Engineer: The target is the Flp pilus assembly protein TadD from Actinoplanes campanulatus, possibly just one domain of it.

Target sequence: MRFERHGDPSDLEEAIATGRRVVADSPVDHPDRATILANLGCALHSHAELDEAVTVHEQAVRATPPDDPDLAGRLTDLGGAFIARFQLTGARGDLRTAVRVLRKATR

The starting antibody Fv: VH: QVQLQESGPGLVQPSQSLSITCTVSGFSLTNYDIHWVRQSPGKGLEWLGVIFSWGKTVYNAAFISRLSISKDNSKSQVFFKMNSLQTNDTAIYFCVREGSKDHEERYWGQGTLVTVSA VL: DVLMTQTPLSLPVSLGDQASISCRSSQTLEDWDDDNQLEWYLQKPGQSPKLLIYKASNRASGVPDRFSGSGSGTDFTLKISRVEAADLGVYYCFQDHHSPDTFGGGTKLEIK

Predicted complex (target, then binder):
């Protein structure tokens, strides 16, 4: 969920466009793929593209090894995206999923 | 024992507003979400919206321009208001308590029939 | 919106028959943990809907074991192994995984 430090909306839209292109061009086993996906997910979340943000954060979690120190942060970001979508739409499945994902983040 | 009871006007003329009060007992509105659902011959069961235990509301997009849900926790009452009724808004209107756990049953009021007729 | 398509719309039976009702959703109801967020309700005449099955296959408290739910993703089935008079009414599938909450159109289980 983080902007560039300056927070300009056009910077956010540019970050999303760049992130989508980088994901499309990167191989599935790229060493930085999880980080690329996580950054795109945060930008999408900040832009209120919550369906895509959830999908991309799920991909980031799947691309993160189980023993990676970044996994807890990626699960937290995914949980946050589910909560945001629940708060906007009332989809109760998102709240249930967020609870489970955030519980995993604390292990 | 958990109970929900709807009280509405029964008959409404076209273009007028509908107000229904859901009075609850056996639980606190600060701990449970209340949903509104209607049932009509033409469209069956339709979810209309929710007021969460903490007070936020979410409405079905088809109704958002004319629907308002509010509550008074101290009176154990939830208020449903819908503007600009037409004949196809004739339905049985229910308030429904959301279950707090995975398999906890939702509790439905008995429903109140609202007929929209000239 | 997630479309919930039930078949058949009407299911005439004799008491003691087996009954099978289908529900298809336009989007997957499987969540991140592979749970299927699909419920089945029975509405008897003059009553509010009552929960029969949650998470596609789990019977709610007090529901007889002649009711069983199955399926995953977008395709779900409710089976009644031996229909009794108390089982007559309208059956609805329901999802609250995607907003807005949506119901199937109903299946009327009736004699003959």

What is the site like?

Analyst: It is mostly helical, with a short loop at Gly90 and Ala91. It mixes hydrophobic residues such as Leu78, Phe86 and Val101 with basic ones such as Arg92, Arg96 and Arg100. Every structure and binding outcome here is computed, not measured. H: and L: mark the antibody's heavy and light chains, numbered sequentially rather than by an antibody scheme; unprefixed residues are the target's.

Engineer: Each step is compared with the reference, the best design so far. What does H:F52D + H:E98T + L:S99N do? H:Phe52 rests on Phe86 and Gly90, H:Glu98 pairs with Arg92, and L:Ser99 hydrogen-bonds to the Thr89 backbone.

Analyst: Computed binding goes down sharply, and no reliable pose emerges. Putting a charge against Phe86 may be costly, but the replacements cannot be separated.

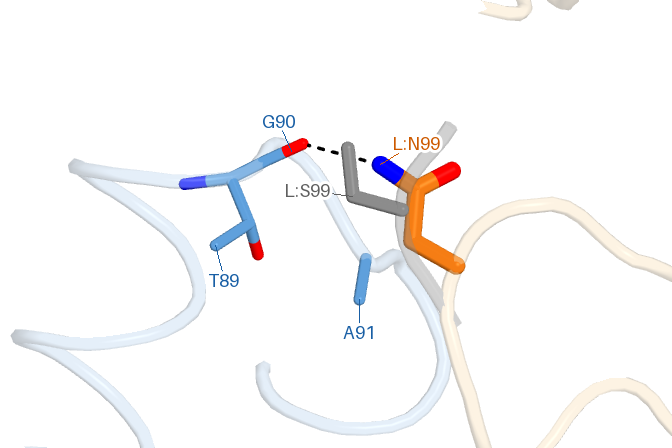
L:S99N near Thr89, Gly90 and Ala91, with the old side chain gray, the new one orange and target residues blue. Here and below, any dashes link polar atoms that lie close in one sampled model; the text follows the consensus of the predictions, so the two can differ.

Engineer: And L:D96N + L:D101E? Both aspartates form salt bridges with Arg92, and L:Asp96 also with Arg96.

Analyst: Computed binding goes down, leaving the placement uncertain. Asparagine drops a charge and glutamate lengthens the reach, so either could upset the arginine pairing.

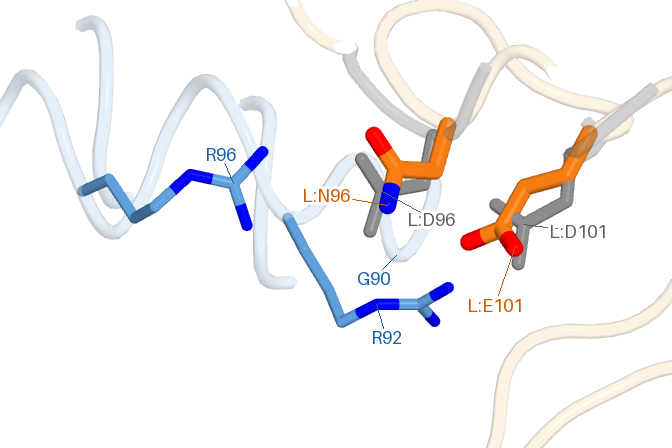
L:D96N + L:D101E laid onto the earlier pose, with Arg92 and Arg96.

Engineer: What about H:F52Y + H:V58L + L:W32R? H:Phe52 touches Phe86, H:Val58 touches Thr89, and L:Trp32 lies against Glu58, Leu78, Thr97, Val101 and Lys104.

Analyst: Computed binding goes down a long way, with no dependable structure. Arginine plausibly suits the greasy Leu78 and Val101 poorly, though the heavy-chain changes may contribute.

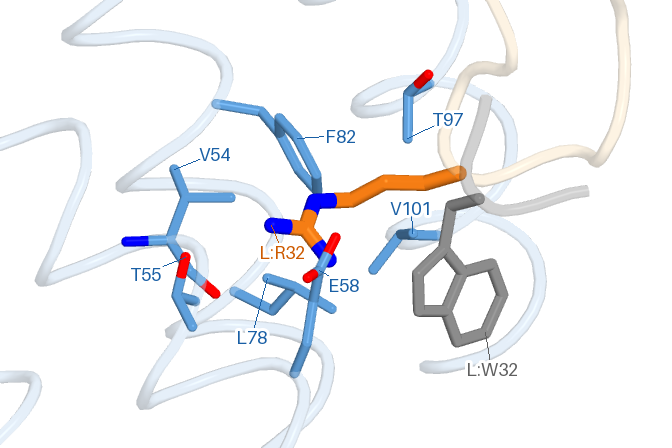
L:W32R laid onto the earlier pose, near Glu58, Leu78 and Val101.

Engineer: How does H:K56Y + L:D33F fare? H:Lys56 contacts Gln87, and L:Asp33 makes a salt bridge with Arg100.

Analyst: Computed binding goes up greatly, making this the reference. H:Tyr56 meets Phe86, while L:Phe33 covers Thr97, Arg100 and Val101. Nearby, H:Phe52 and H:Trp54 pick up Leu95, though H:Trp54 leaves Phe86. The rings probably bury enough nonpolar surface to outweigh the lost salt bridge, but their shares are unknown.

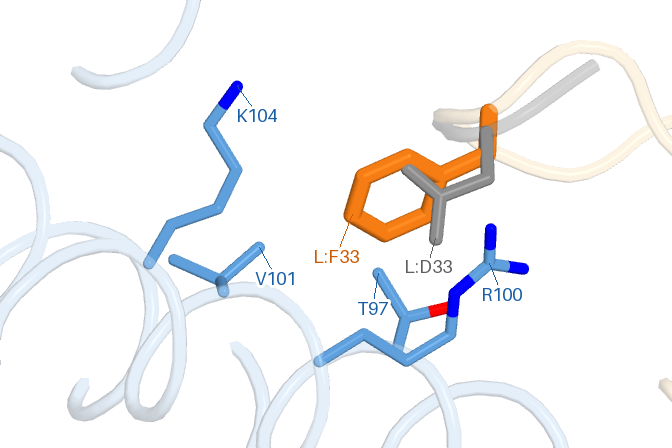
L:D33F beside Thr97, Arg100, Val101 and Lys104.

Engineer: And L:W32Y alone? The tryptophan now hydrogen-bonds to Glu58 and contacts Val61, Leu78, Phe82 and Val101.

Analyst: Up goes computed binding, and the tyrosine is carried forward. It gives up that hydrogen bond and Val61 but adds Thr97, and neighbouring L:Phe33 reaches Lys104. The smaller ring may let both aromatics settle better.

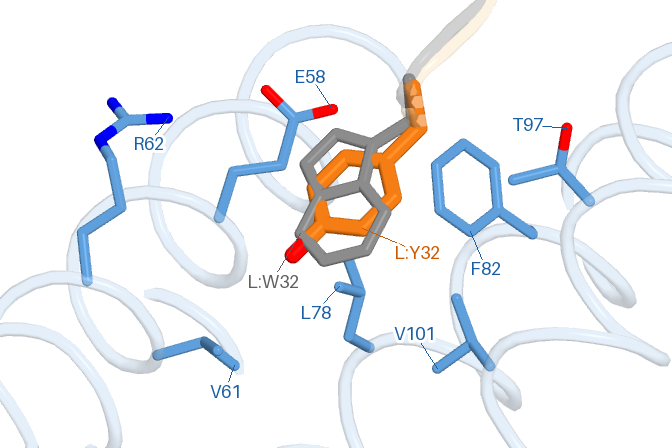
L:W32Y among Glu58, Leu78, Phe82, Thr97 and Val101.

Engineer: What happens with L:D96E + L:D101E? L:Asp96 pairs with Arg92 and Arg96, and L:Asp101 with Arg92.

Analyst: Computed binding goes down steeply, and the new contacts cannot be read with confidence. Both charges are preserved, which suggests that side-chain length matters at one or both positions.

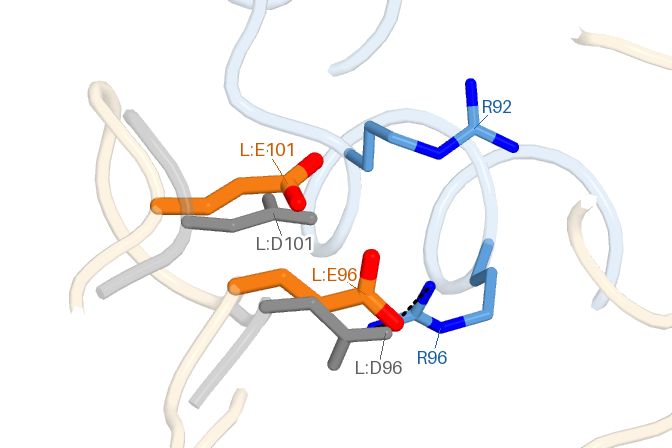
L:D96E + L:D101E with Arg92 and Arg96.

Engineer: Next is H:F52Y + L:H97E. H:Phe52 sits against Phe86, Arg92 and Leu95, and L:His97 shares a backbone hydrogen bond with Gly93. What follows?

Analyst: There is a large effect: computed binding goes down. The antibody adopts another pose, with H:Tyr52 hydrogen-bonding to Arg96 and touching Val99, and L:Glu97 grazing Arg100. The added hydroxyl or the new acid may not fit the original arrangement.

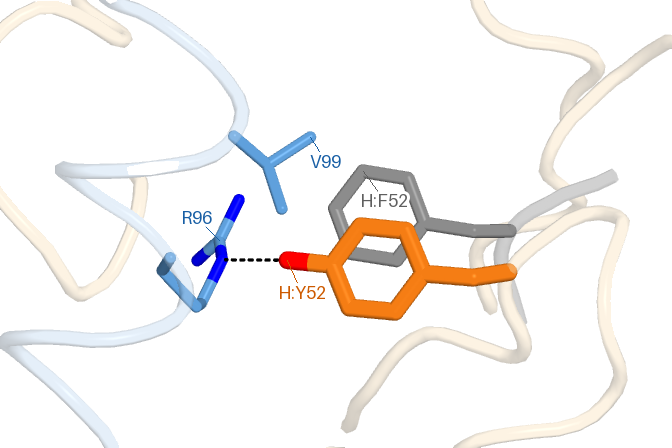
H:F52Y near Arg96 and Val99, with the old binder laid onto the new pose.

Engineer: And H:Y56F + H:V58T? Both residues touch Phe86, and the valine also meets Gly90.

Analyst: Computed binding holds about level, so the reference stays. H:Phe56 and H:Thr58 keep the same partners. The tyrosine hydroxyl seems dispensable, and threonine resembles valine in shape.

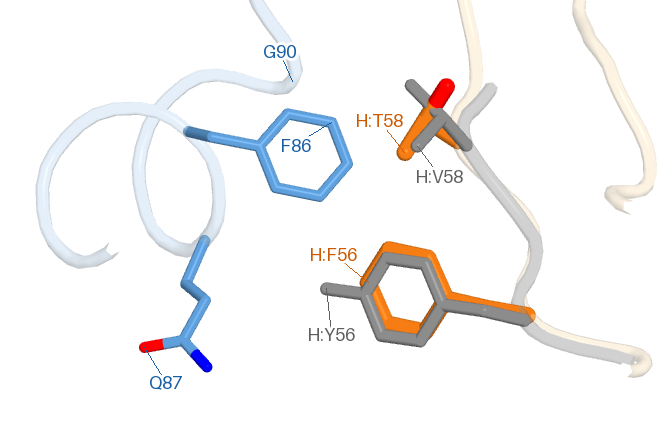
H:Y56F + H:V58T near Phe86, Gln87 and Gly90.

Engineer: What of L:D96E + L:D101K, again at the aspartates that hold Arg92 and, for L:Asp96, Arg96?

Analyst: Computed binding goes down heavily, without a trustworthy pose. Lysine would probably repel Arg92, although L:D96E also accompanied a large drop when position 101 stayed acidic.

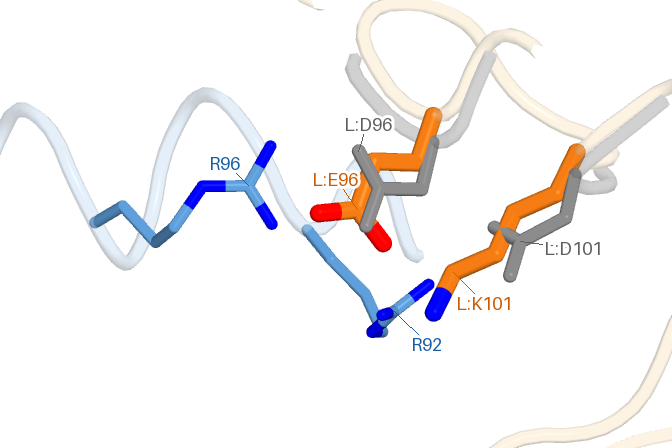
L:D96E + L:D101K laid onto the earlier pose, with Arg92 and Arg96.

Engineer: How about H:F52I + L:D31G + L:D96S? H:Phe52 contacts Phe86, Arg92 and Leu95, L:Asp31 brushes Thr97 and Arg100, and L:Asp96 bridges Arg92 and Arg96.

Analyst: Computed binding goes down by a wide margin. H:Ile52 only skims Phe86 and Leu95, and L:Gly31 makes no lasting contact. L:Ser96 and L:Gln37 hydrogen-bond to Arg96, but position 96 loses its salt bridges. That loss is a likely cause, though it is not isolated.

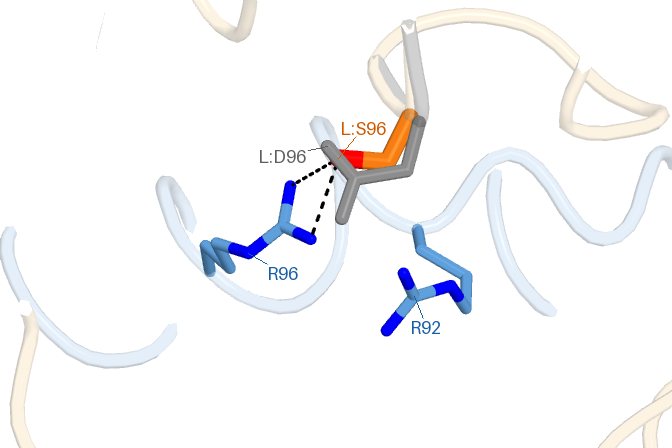
L:D96S with Arg92 and Arg96.

Engineer: And H:F52L + H:E98M + L:H98G? H:Phe52 has those same partners, H:Glu98 pairs with Arg92, and L:His98 lightly touches Ala91.

Analyst: Computed binding goes up, and all three replacements enter the reference. H:Leu52 just brushes Phe86 and Leu95, H:Met98 has no stable partner, and L:Gly98 still grazes Ala91. H:Arg106 no longer sits close to Arg92, which may ease repulsion. Otherwise the contacts do not explain the gain.

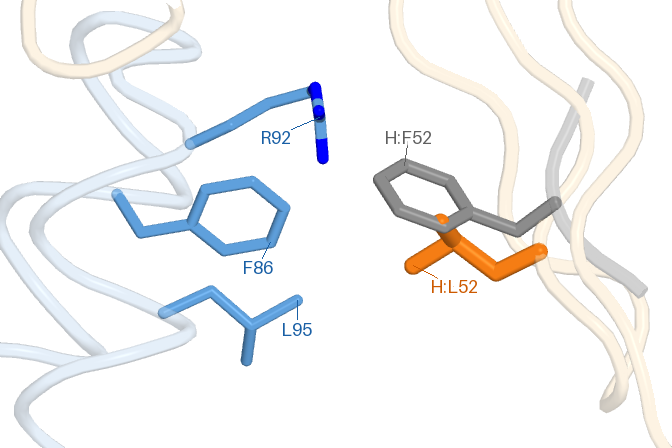
H:F52L near Phe86, Arg92 and Leu95.

Engineer: What does H:Y56R + L:D101E give? The tyrosine leans on Phe86, and the aspartate pairs with Arg92.

Analyst: Computed binding goes down strongly. Both contacts survive, and H:Asp33 gains a salt bridge with Arg92, but L:Asp96 and L:His97 lose their backbone hydrogen bonds to Gly93. The longer acid may displace that light-chain loop, or arginine may be a poor substitute for the ring.

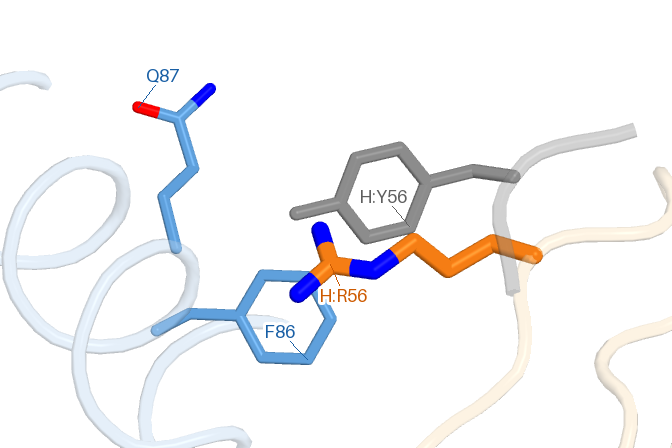
H:Y56R beside Phe86 and Gln87.

Engineer: And L:Y32W? The tyrosine contacts Glu58, Leu78, Phe82, Thr97 and Val101.

Analyst: With tryptophan restored, computed binding goes down. It regains Val61 and loses Thr97. This mirrors the earlier swap, so tyrosine is favored in both backgrounds, probably for its fit.

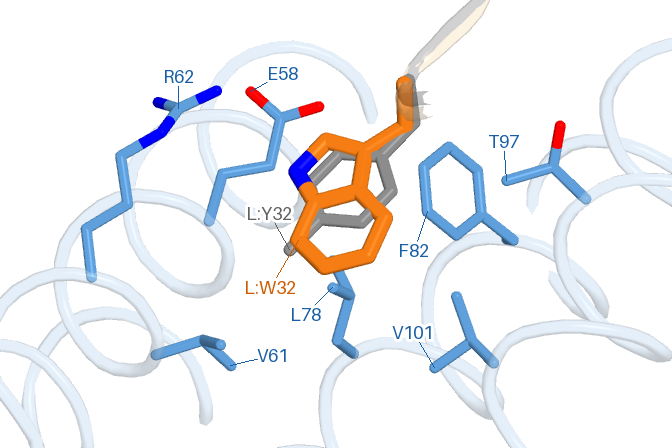
L:Y32W among Glu58, Val61, Leu78, Phe82 and Val101.

Engineer: What about L:Y32F + L:F33D? L:Tyr32 occupies that same patch, and L:Phe33 spans Thr97, Arg100, Val101 and Lys104.

Analyst: Computed binding goes down. L:Phe32 loses Phe82 and picks up Arg62. L:Asp33 forms salt bridges with Arg100 and Lys104, while L:Asp31 replaces L:Asp35 as a partner of Arg100. Exposed ion pairs seem not to repay the lost packing, though the missing hydroxyl could also matter.

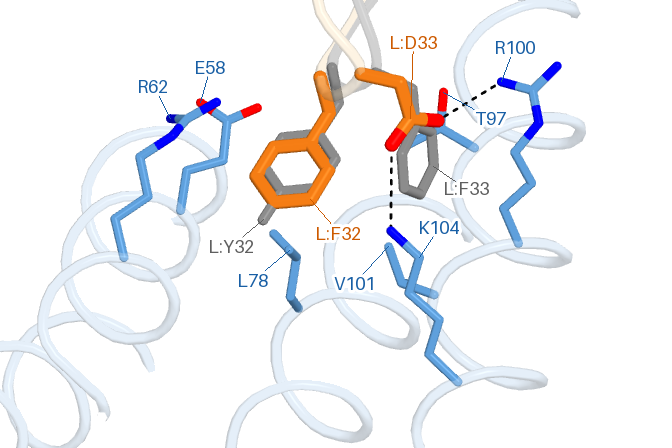
L:Y32F + L:F33D near Arg62, Leu78, Arg100, Val101 and Lys104.

Engineer: And H:V58G by itself? The valine rests against Phe86 and Gly90.

Analyst: Computed binding goes down drastically. Glycine hardly reaches Gly90 and leaves Phe86. Backbone hydrogen bonds from L:Asp96 to Arg96 and from L:His97 to Gly93 also vanish. A side chain here, valine or the similar threonine, apparently helps seat the wider interface.

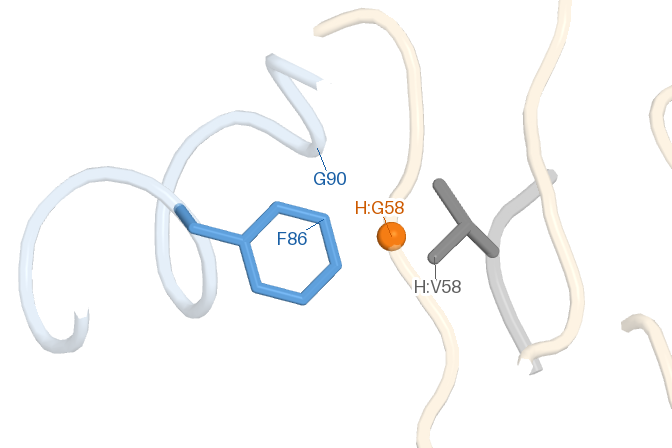
H:V58G beside Phe86 and Gly90.

Engineer: How does H:Y56A + L:D101T do? These residues contact Phe86 and Arg92, respectively.

Analyst: Computed binding goes far down, and the complex has no clear arrangement. Removing either the ring or the charge could account for it.

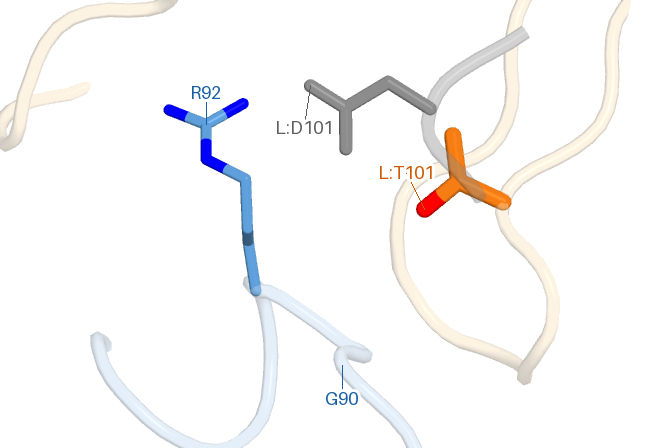
L:D101T near Gly90 and Arg92.

Engineer: And L:D31R + L:D101N? L:Asp31 only grazes Thr97, while L:Asp101 pairs with Arg92.

Analyst: Again computed binding goes down sharply, with no credible pose. Asparagine cannot form the salt bridge, and arginine adds positive charge facing an already basic site. Either may be responsible.

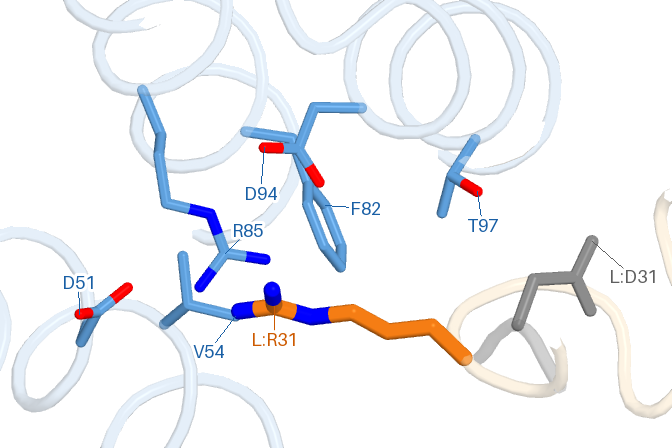
L:D31R laid onto the earlier pose, near Phe82, Arg85, Asp94 and Thr97.

Engineer: Which design is best overall?

Analyst: The one carrying H:F52L + H:K56Y + H:E98M + L:W32Y + L:D33F + L:H98G. Its predicted binding is far above the start's, and its interface is modelled with confidence.

Final sequences: VH: QVQLQESGPGLVQPSQSLSITCTVSGFSLTNYDIHWVRQSPGKGLEWLGVILSWGYTVYNAAFISRLSISKDNSKSQVFFKMNSLQTNDTAIYFCVRMGSKDHEERYWGQGTLVTVSA VL: DVLMTQTPLSLPVSLGDQASISCRSSQTLEDYFDDNQLEWYLQKPGQSPKLLIYKASNRASGVPDRFSGSGSGTDFTLKISRVEAADLGVYYCFQDHGSPDTFGGGTKLEIK

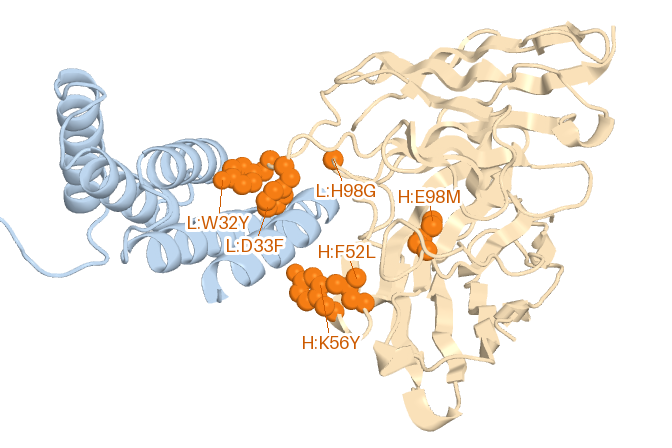
The whole final complex, with the target pale blue, the binder pale orange and side chains that differ from the start as orange spheres.

Engineer: So what does this target want from a binder?

Analyst: The predictions favor short acids at the centre and hydrophobic packing on either side. L:Asp96 pairs with Arg92 and Arg96, and L:Asp101 with Arg92, while the backbone of that loop bonds to Gly93. Every step altering either aspartate lowers computed binding, though neither is changed alone.

On one side, they favor L:Tyr32 over tryptophan against Leu78, Phe82 and Val101, with L:Phe33 along Thr97 and Arg100. On the other, Phe86 is best served by tyrosine or phenylalanine at H:56 and valine or threonine at H:58. H:52 accepts leucine, and the salt bridge from H:98 appears dispensable.

They disfavor glycine at H:58 and, on evidence from combined replacements, lengthening or neutralizing the central aspartates, putting polar groups at H:52, or trading the rings at L:32, L:33 and H:56 for charged side chains.